A Minibinder for a Cyclic Nucleotide-Binding Domain Protein

The target, a cyclic nucleotide-binding domain protein from Bacteriovoracales: MNDFLNNEGPKPIKFKKGQVLYVEGEPSNYVYLIKSGIVKLIKEDAGRLVAIARLKDKEFIGLESFFSDSSRKESAVAVEETNAFMIKRNDLKGAMKTCPEWMNDLISLMSGRLENTMDILRAHRISDDLEQGFGFGQDEEVKIKKSLEEYKKKKGL

The starting binder, 66 residues long: DDSDDDGERILRRAREFKRRFVDLLEDFLDDGGSEDSIHPFILAIISSLVYRDLRAVFYVFKEFNN

Modelled complex:
């Protein structure tokens, strides 16, 4: 039975500017669908933060590792006030069980391809955000690093 | 060199296609998700994966070519 329809009806979750959604290495138990705001996917490389992707309204956060049962390969941080629906892994997998097998095969194929291409982006420090460039201002980077460390401490990571 | 214009056009079409299905999913979620419907959910996931794959490939291509 699909519990996200019956028990908790998905309410948008608000993230303040600078708030961490998840960090690299965390189990991939949720995806988010952005209703409003902007989230950046961030990888730490040689002590610096690199923005790998910029996601906005009508985009999912966390699809890359979700279908492969892998841990998060990058951190996600709200760079402005963001409202997003949180979709639990079990609810999504439950919904997929009612689909024809070819649909599940297509999703697995596409998610595997996305994960491979994102590996290339991460390895070569390529950002998929033409509008913002590759890096952060130094003050912004310091604040984001602090938020990531506070999140990790709170979560016991 | 003109391959960047074609890539941008394809990416724009994929984004627009994805937007239609995500709009349907958002309407479903805004209603509290009280009905068990898989079509808007699955279509939004598939179209979003397609869009994200194309977007990532586009930026890899742009970085290593013109």
């Amino acid at each position: 039975m699909n519990d996200f329809l019956n028990n908790e009806g998905p309410k948008p979750i608000k993230f303040k500017k600078g708030q961490v959604l998840y960090v690299e290495g965390e189990p991939s138990n949720y995806v988010y669908l952005i209703k409003s705001g902007i989230v950046k996917l961030i990888k730490e490389d040689a002590g610096r933060l690199v923005a790998i992707a910029r996601l906005k309204d009508k985009e999912f956060i966390g699809l890359e590792s979700f279908f492969s049962d892998s841990s998060r390969k990058e951190s996600a941080v709200a760079v402005e006030e963001t409202n997003a629906f949180m979709i639990k892994r079990n609810d999504l997998k439950g919904a997929m069980k009612t689909c024809p097998e070819w649909m599940n095969d297509l999703i697995s194929l596409m998610s595997g391809r996305l994960e491979n291409t994102m590996d290339i982006l991460r390895a070569h420090r390529i950002s998929d955000d033409l509008e913002q460039g590759f890096g952060f201002g130094q003050d912004e980077e310091v604040k984001i690093k602090k938020s990531l460390e506070e999140y990790k401490k709170k979560k016991g990571l | 060199d003109d391959s960047d214009d074609d890539g941008e056009r394809i990416l724009r079409r994929a984004r627009e296609f994805k937007r239609r299905f995500v709009d349907l999913l958002e309407d479903f979620l805004d209603d509290g998700g009280s009905e068990d419907s898989i079509h808007p959910f699955i279509l939004a996931i598939i179209s979003s994966l397609v869009y994200r794959d194309l977007r990532a490939v586009f930026y890899v291509f742009k970085e290593f070519n013109n």

The site spans strands and helices of the target. The binder's first helix lies near target Leu33, Lys58 and Phe85, while its second runs across Phe60, Leu63, Ile107 and Met110 toward the loop containing Asp128. All structures and effects on binding described here are computed, and none has been measured. Each step is compared with the incumbent, the best design so far. Mutated residues belong to the binder, and the partners they touch belong to the target.

Step 1 makes L29I, F41W and L49V. Leu29 rests on Pro10 and Phe85, Phe41 on Phe4, Ile87 and Leu92, and Leu49 on Leu63, Ile107, Met110 and Ser111. By the model, binding is about as likely as before, so the incumbent stays. Trp41 reaches Pro10, Leu33 and Phe60, while Ile29 and Val49 each lose partners. Gains and losses may cancel.

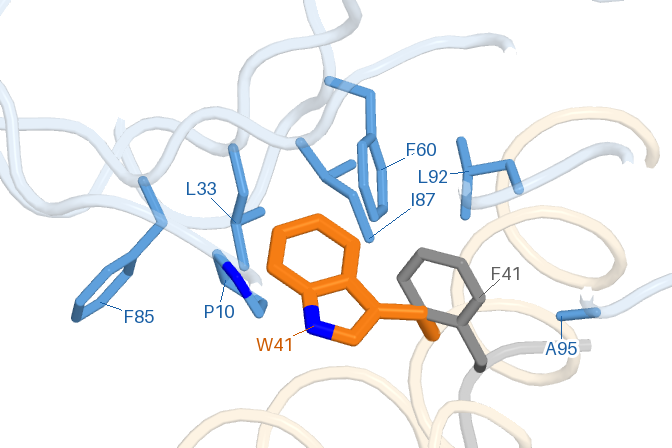
F41W near target Leu33, Phe60 and Ile87, with the old side chain gray, the new one orange and target residues blue. These views use one predicted model apiece and draw its polar contacts as dashes; the text follows the consensus of the predictions, so the two can differ.

Step 2 combines L29A, E35L and I38L. Leu29 covers Pro10 and Phe85, Glu35 has no steady partner, and Ile38 touches Ala95. The model finds this variant less likely to bind and cannot place it reliably. Trimming residue 29 may remove useful nonpolar surface, but the three effects cannot be separated.

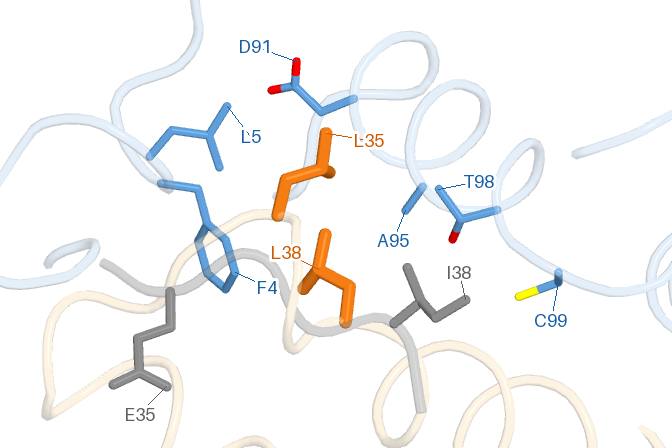
I38L and E35L with target Phe4, Ala95 and Cys99.

Step 3 brings G33D, S37I and I42Y. Gly33 grazes Leu5, Ser37 makes no lasting contact, and Ile42 lies against Cys99 and Ile107. Binding becomes more likely in the model, and all three mutations enter the incumbent. Tyr42 keeps both partners, adds Phe67 and Met103, and hydrogen-bonds to Asn104. Ile37 finds Leu92, while Asp33 has no steady partner. Tyrosine plausibly suits a nonpolar pocket with a polar rim, though Ile37 may share the credit.

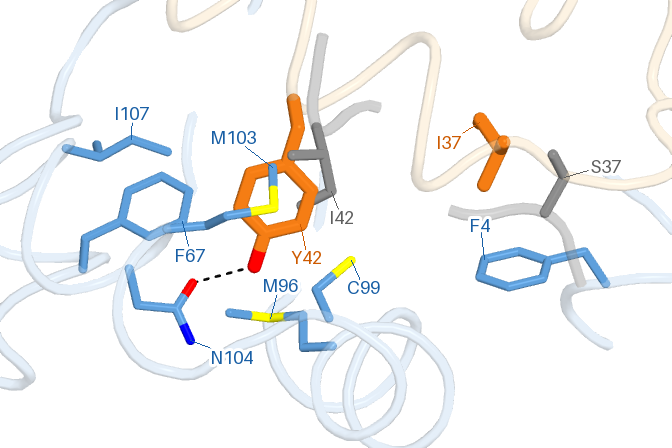
I42Y and S37I with target Phe67, Met103, Asn104 and Ile107.

In step 4, R52I, A56L and E63F replace residues that touch Leu114, Thr117 and Ile126, respectively. The result is less likely to bind, by the model. Ile52 and Phe63 keep the same partners, and Leu56 adds Met118 and Leu130. The contacts do not explain the decline, although losing two charges may matter beside this partly polar region.

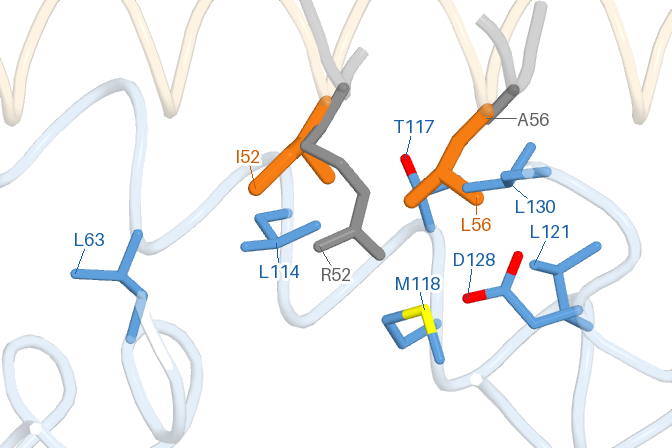
A56L and R52I with target Leu114, Thr117 and Met118.

Step 5 tests I38M, S48I and V50F. Ile38 now sits among Ala95, Met96 and Cys99, Ser48 lies against Phe60, and Val50 just reaches Met110. The predicted chance of binding falls sharply, and no dependable arrangement emerges. Larger side chains at 48 and 50 may crowd the helix off the target.

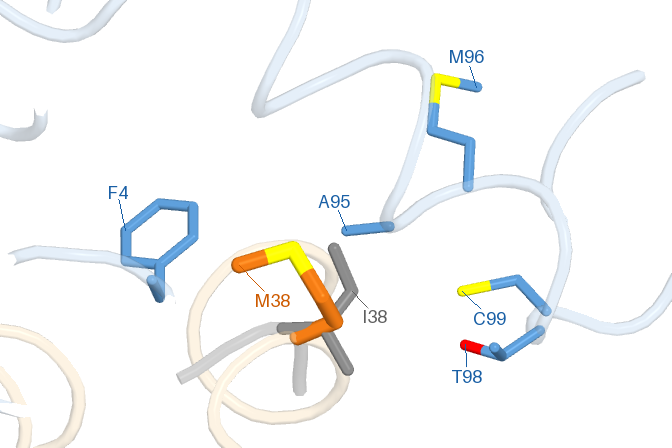
I38M with target Ala95, Met96 and Cys99.

Step 6 pairs L25I, at a residue touching Leu33 and Phe60, with A56L, opposite Thr117. The model judges the pair far less likely to bind and leaves its placement uncertain. A56L has now appeared in two losing variants, which casts suspicion on it, but branching near the backbone at 25 could also spoil the fit.

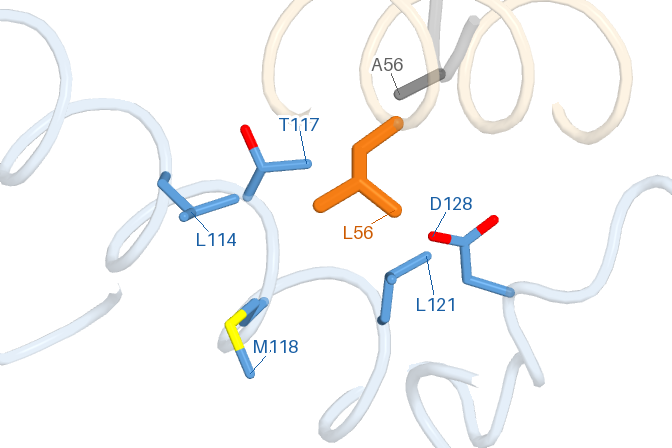
A56L with target Leu114, Thr117 and Leu121.

Step 7 introduces D30E, I37L and Y59K. Asp30 forms a salt bridge with Lys35, Ile37 touches Leu92, and Tyr59 lies along Asp128 and Asp129, hydrogen-bonding to the backbone of Asp128. Binding is less likely, according to the model. Glu30 preserves the bridge, but Leu37 loses its contact, and Lys59 spreads along the loop without a hydrogen bond. Either loss could be responsible.

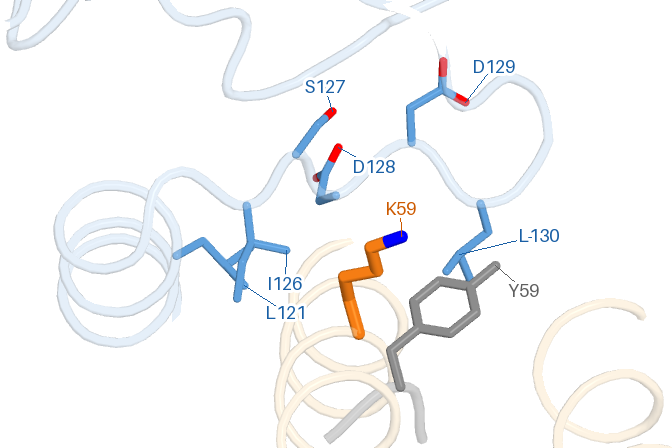
Y59K with target Ile126, Ser127, Asp128 and Leu130.

Step 8 makes K18R, E35N and F41E. Lys18 hydrogen-bonds to the backbone of Lys58, Glu35 lacks a steady partner, and Phe41 nestles among Val31, Phe67, Ile87 and Leu92. This variant is much less likely to bind in the model, which gives it no trustworthy position. F41E is the natural suspect, since burying a carboxylate among nonpolar groups is costly, whereas tryptophan was accommodated here.

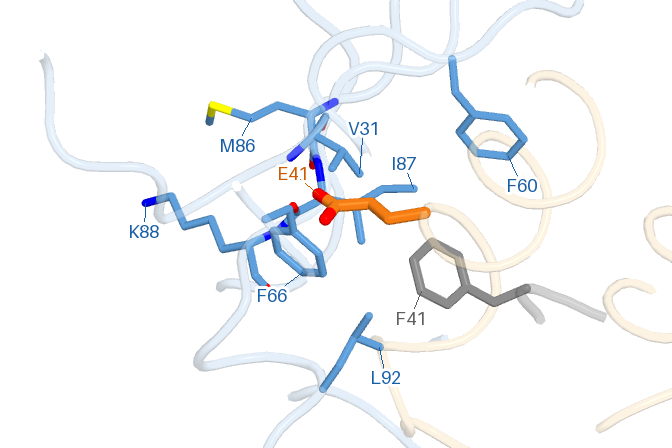
F41E, overlaid on the earlier design's pose, with target Val31, Phe60, Ile87 and Leu92.

Step 9 alters the first helix with L25F, E26D and F28V. Leu25 contacts Leu33 and Phe60, Glu26 pairs with Lys58, and Phe28 has no steady target contact. Modelled binding becomes far less likely, with no reliable docking. Both replacements of Leu25 have accompanied large declines, hinting that its shape matters, though aspartate and valine may also weaken the helix itself.

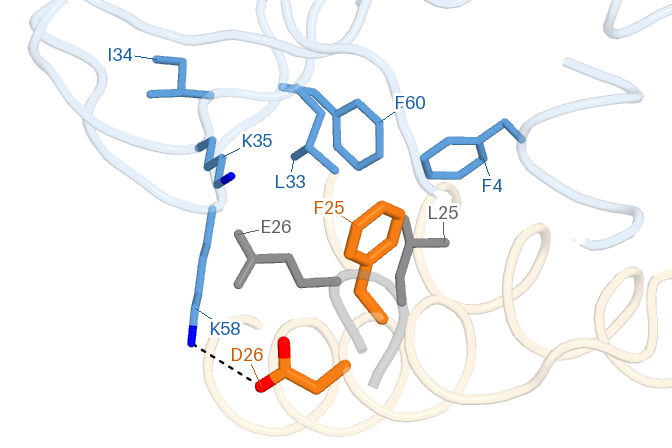
E26D and L25F with target Leu33, Lys58 and Phe60.

Step 10 consists of I45A and Y59R. Ile45 presses on Phe60, Leu63, Phe67 and Ile107, and Tyr59 lies along the Asp128 loop. The model rates this design more likely to bind, and it becomes the incumbent. Ala45 retains only Leu63 and Phe67, but binder Phe41 gains Phe60 and Phe66, perhaps because the helix can settle closer. Arg59 hydrogen-bonds to the backbone of Ser127 and lies against Asp128 and Leu130. Unlike lysine earlier, it offers both a positive charge and a backbone hydrogen bond, although neither mutation is tested alone.

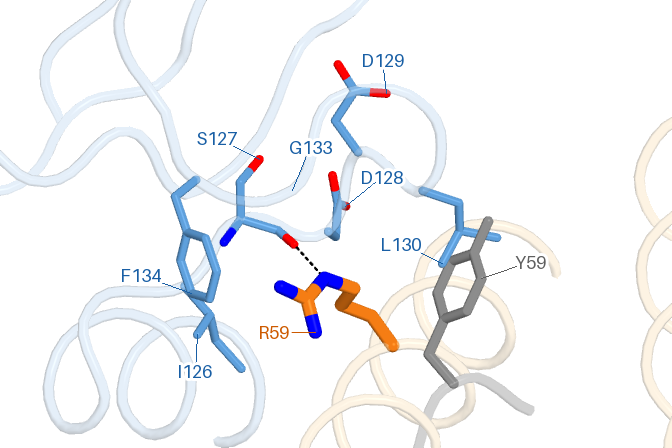
Y59R with target Ser127, Asp128 and Leu130.

Step 11 applies E35T, at a loop position without a steady partner, and A45Y, where alanine meets Leu63 and Phe67. By the model, the chance of binding drops steeply, and no convincing complex forms. A space that accepts alanine or isoleucine is probably too tight for tyrosine.

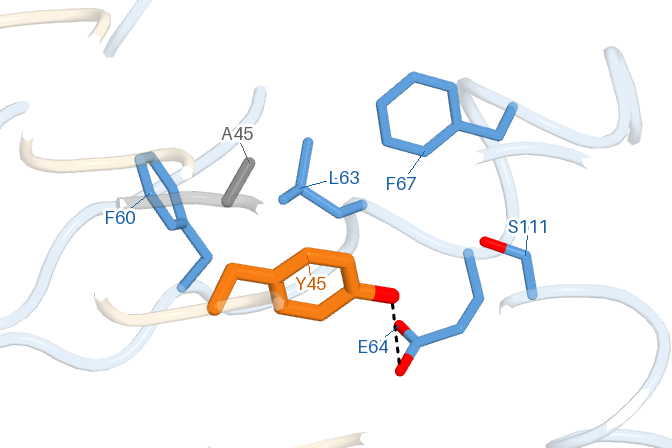
A45Y with target Phe60, Leu63 and Phe67.

Step 12 tries I37Y, Y42E and F58Y. Ile37 touches Pro10 and Leu92, Tyr42 fills its pocket and bonds to Asn104, and Phe58 brushes Leu130. The variant is far less likely to bind, the model predicts. The binder shifts, Tyr37 loses Leu92, and Tyr58 rests on Leu130. Glu42 keeps only Cys99 and Met103, while binder Ile38 loses Met96 and Cys99. Replacing the ring at 42 with a charge probably unsettles this whole hydrophobic cluster.

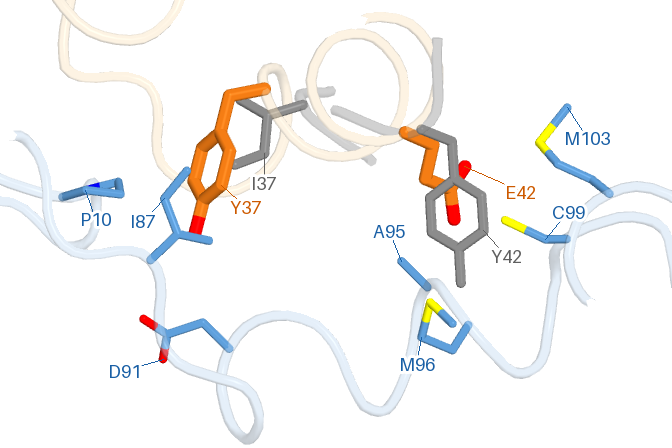
Y42E and I37Y with target Pro10, Met96, Cys99 and Met103.

In step 13 the mutations are L49I, R59F and F64H. Leu49 contacts Leu63 and Met110, Arg59 holds the Ser127 backbone, and Phe64 leans on His124. The model considers binding less likely. Ile49 keeps both partners, but Phe59 touches only Asp128, and His64 makes no steady contact. The losses suggest a weaker hold at this end of the helix.

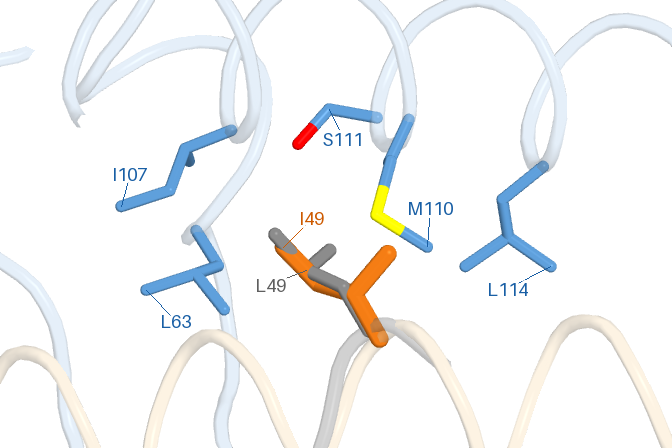
L49I with target Leu63, Ile107 and Met110.

Step 14 makes L11F, E26Q and D53N. Leu11 skims Leu130, Glu26 forms a salt bridge with Lys58, and Asp53 forms one with Arg113 while hydrogen-bonding to Thr117. The predicted likelihood of binding goes down. Phe11 settles on Leu130, Gln26 touches Leu33, and Asn53 bonds to the backbone of Met110 and Leu114. Both salt bridges disappear, and the neutral contacts apparently fail to compensate.

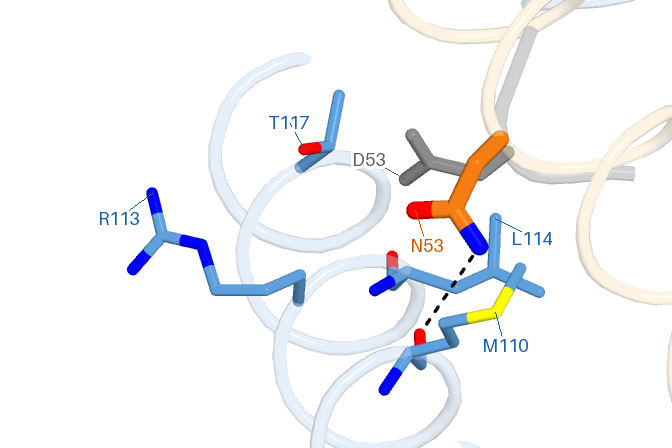
D53N with target Met110, Arg113, Leu114 and Thr117.

Step 15 joins L29I and D30E. Leu29 sits on Pro10 and Phe85, while Asp30 now only grazes Lys35 and Phe85. The model sees essentially no change in the chance of binding, and the incumbent stands. Both new residues keep the old contacts, as might be expected of such conservative substitutions.

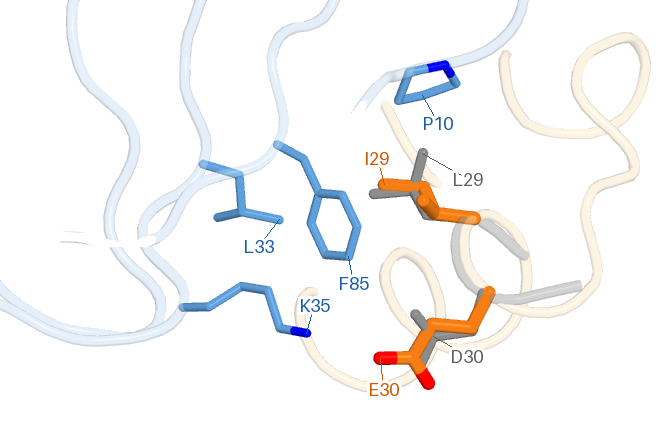
L29I and D30E with target Pro10, Lys35 and Phe85.

Step 16 tests E26L and I37K, replacing the partner of Lys58 and the residue against Pro10 and Leu92. Binding is much less likely by the model. Leu26 reaches Leu33 and Phe85, but Lys37 finds no steady partner, and binder Ile38 and Phe41 both lose contacts. A charge at 37 may loosen the neighboring cluster, with the lost salt bridge a possible further cost.

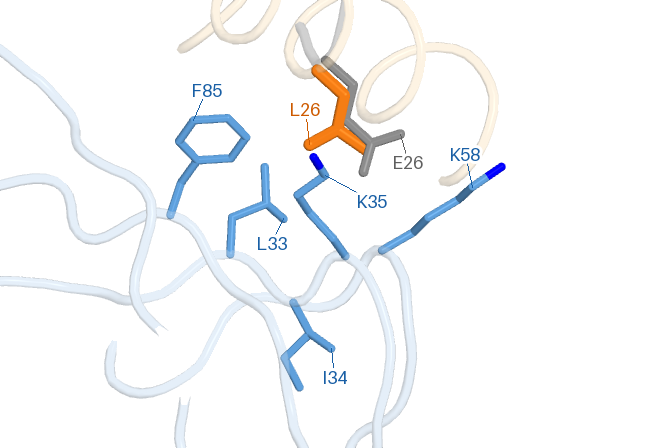
E26L with target Leu33, Lys58 and Phe85.

Step 17 combines R19D, L29I and A56N. Arg19 lies against Lys58, Leu29 against Pro10 and Phe85, and Ala56 against Thr117. This design is more likely to bind, by the model, and takes over as incumbent. Asn56 hydrogen-bonds to Thr117 and reaches Leu121, supplying a polar interaction that leucine could not. Asp19 still touches Lys58, presumably without the repulsion between like charges. Ile29 keeps its partners and looked neutral before, so the other two mutations probably account for the gain. Binder Glu26 loses its salt bridge, which is evidently dispensable here.

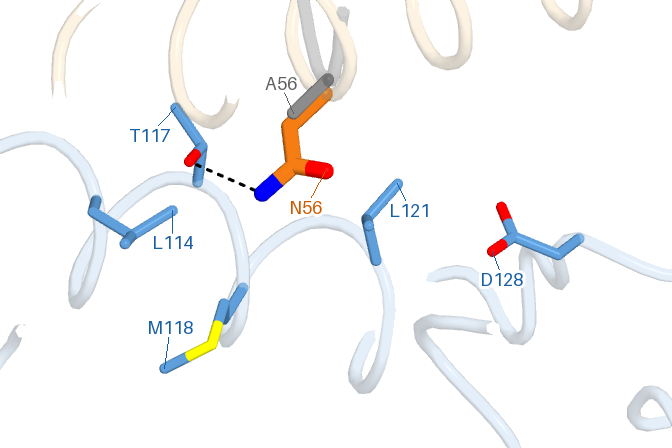
A56N with target Leu114, Thr117 and Leu121.

Step 18 makes K18E and D53A. Lys18 bonds to the backbone of Lys58, and Asp53 pairs with Arg113. The model finds the variant far less likely to bind. Glu18 and Ala53 retain only glancing contacts, so two polar anchors vanish together. Their shares are unknown, but both variants lacking Asp53 have lost ground.

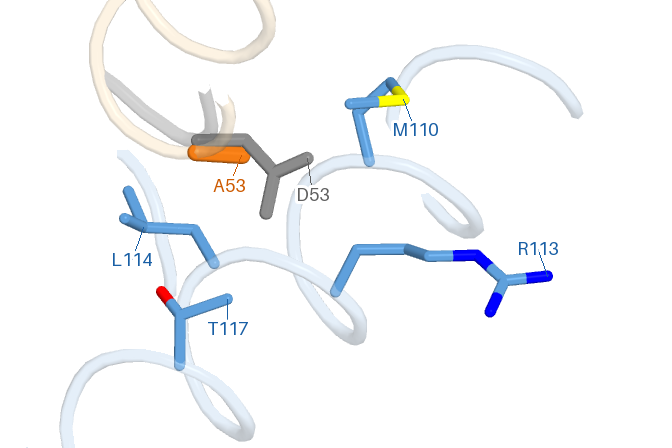
D53A with target Met110, Arg113 and Thr117.

The best design overall comes from step 17 and carries R19D, L29I, G33D, S37I, I42Y, I45A, A56N and Y59R. The model is confident of its interface and rates it far more likely to bind than the starting design.

Its sequence: DDSDDDGERILRRAREFKDRFVDLLEDFIDDGDSEDIIHPFYLAAISSLVYRDLRNVFRVFKEFNN

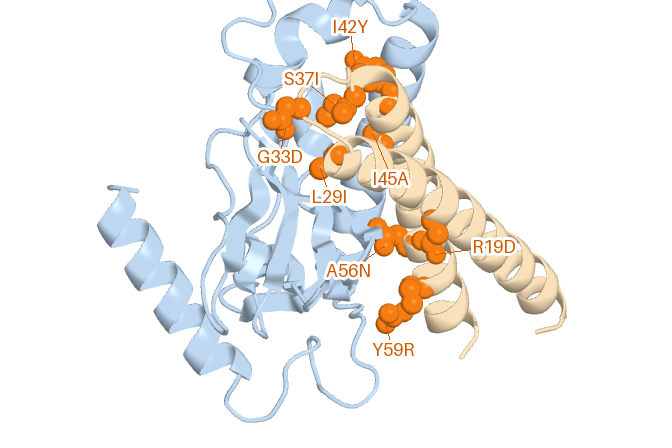
The final complex, with the target pale blue, the binder pale orange and side chains that differ from the start as orange spheres.

Against this target, the predictions favor a hydrophobic core flanked by matched polar contacts, though each preference is inferred from mutations made in groups. The core takes an aromatic ring at binder position 41, tyrosine at 42 to reach target Asn104, isoleucines at 37 and 38, a small residue at 45 and an aliphatic one at 49. On the first helix, leucine suits 25, and leucine or isoleucine suits 29.

Around that core, the model prefers binder Lys18, Asp19 and Asp23 near target Lys58, Asp53 opposite Arg113, and Asn56 beside Thr117. Binder Arg59 suits the target's acidic loop, bonding to the Ser127 backbone and, in the final design, forming a salt bridge with Asp128. The changes to avoid, as predicted, are charges at 37, 41 or 42, a large ring at 45, added bulk at 48 and 50, leucine at 56, and removal of the charge at 53.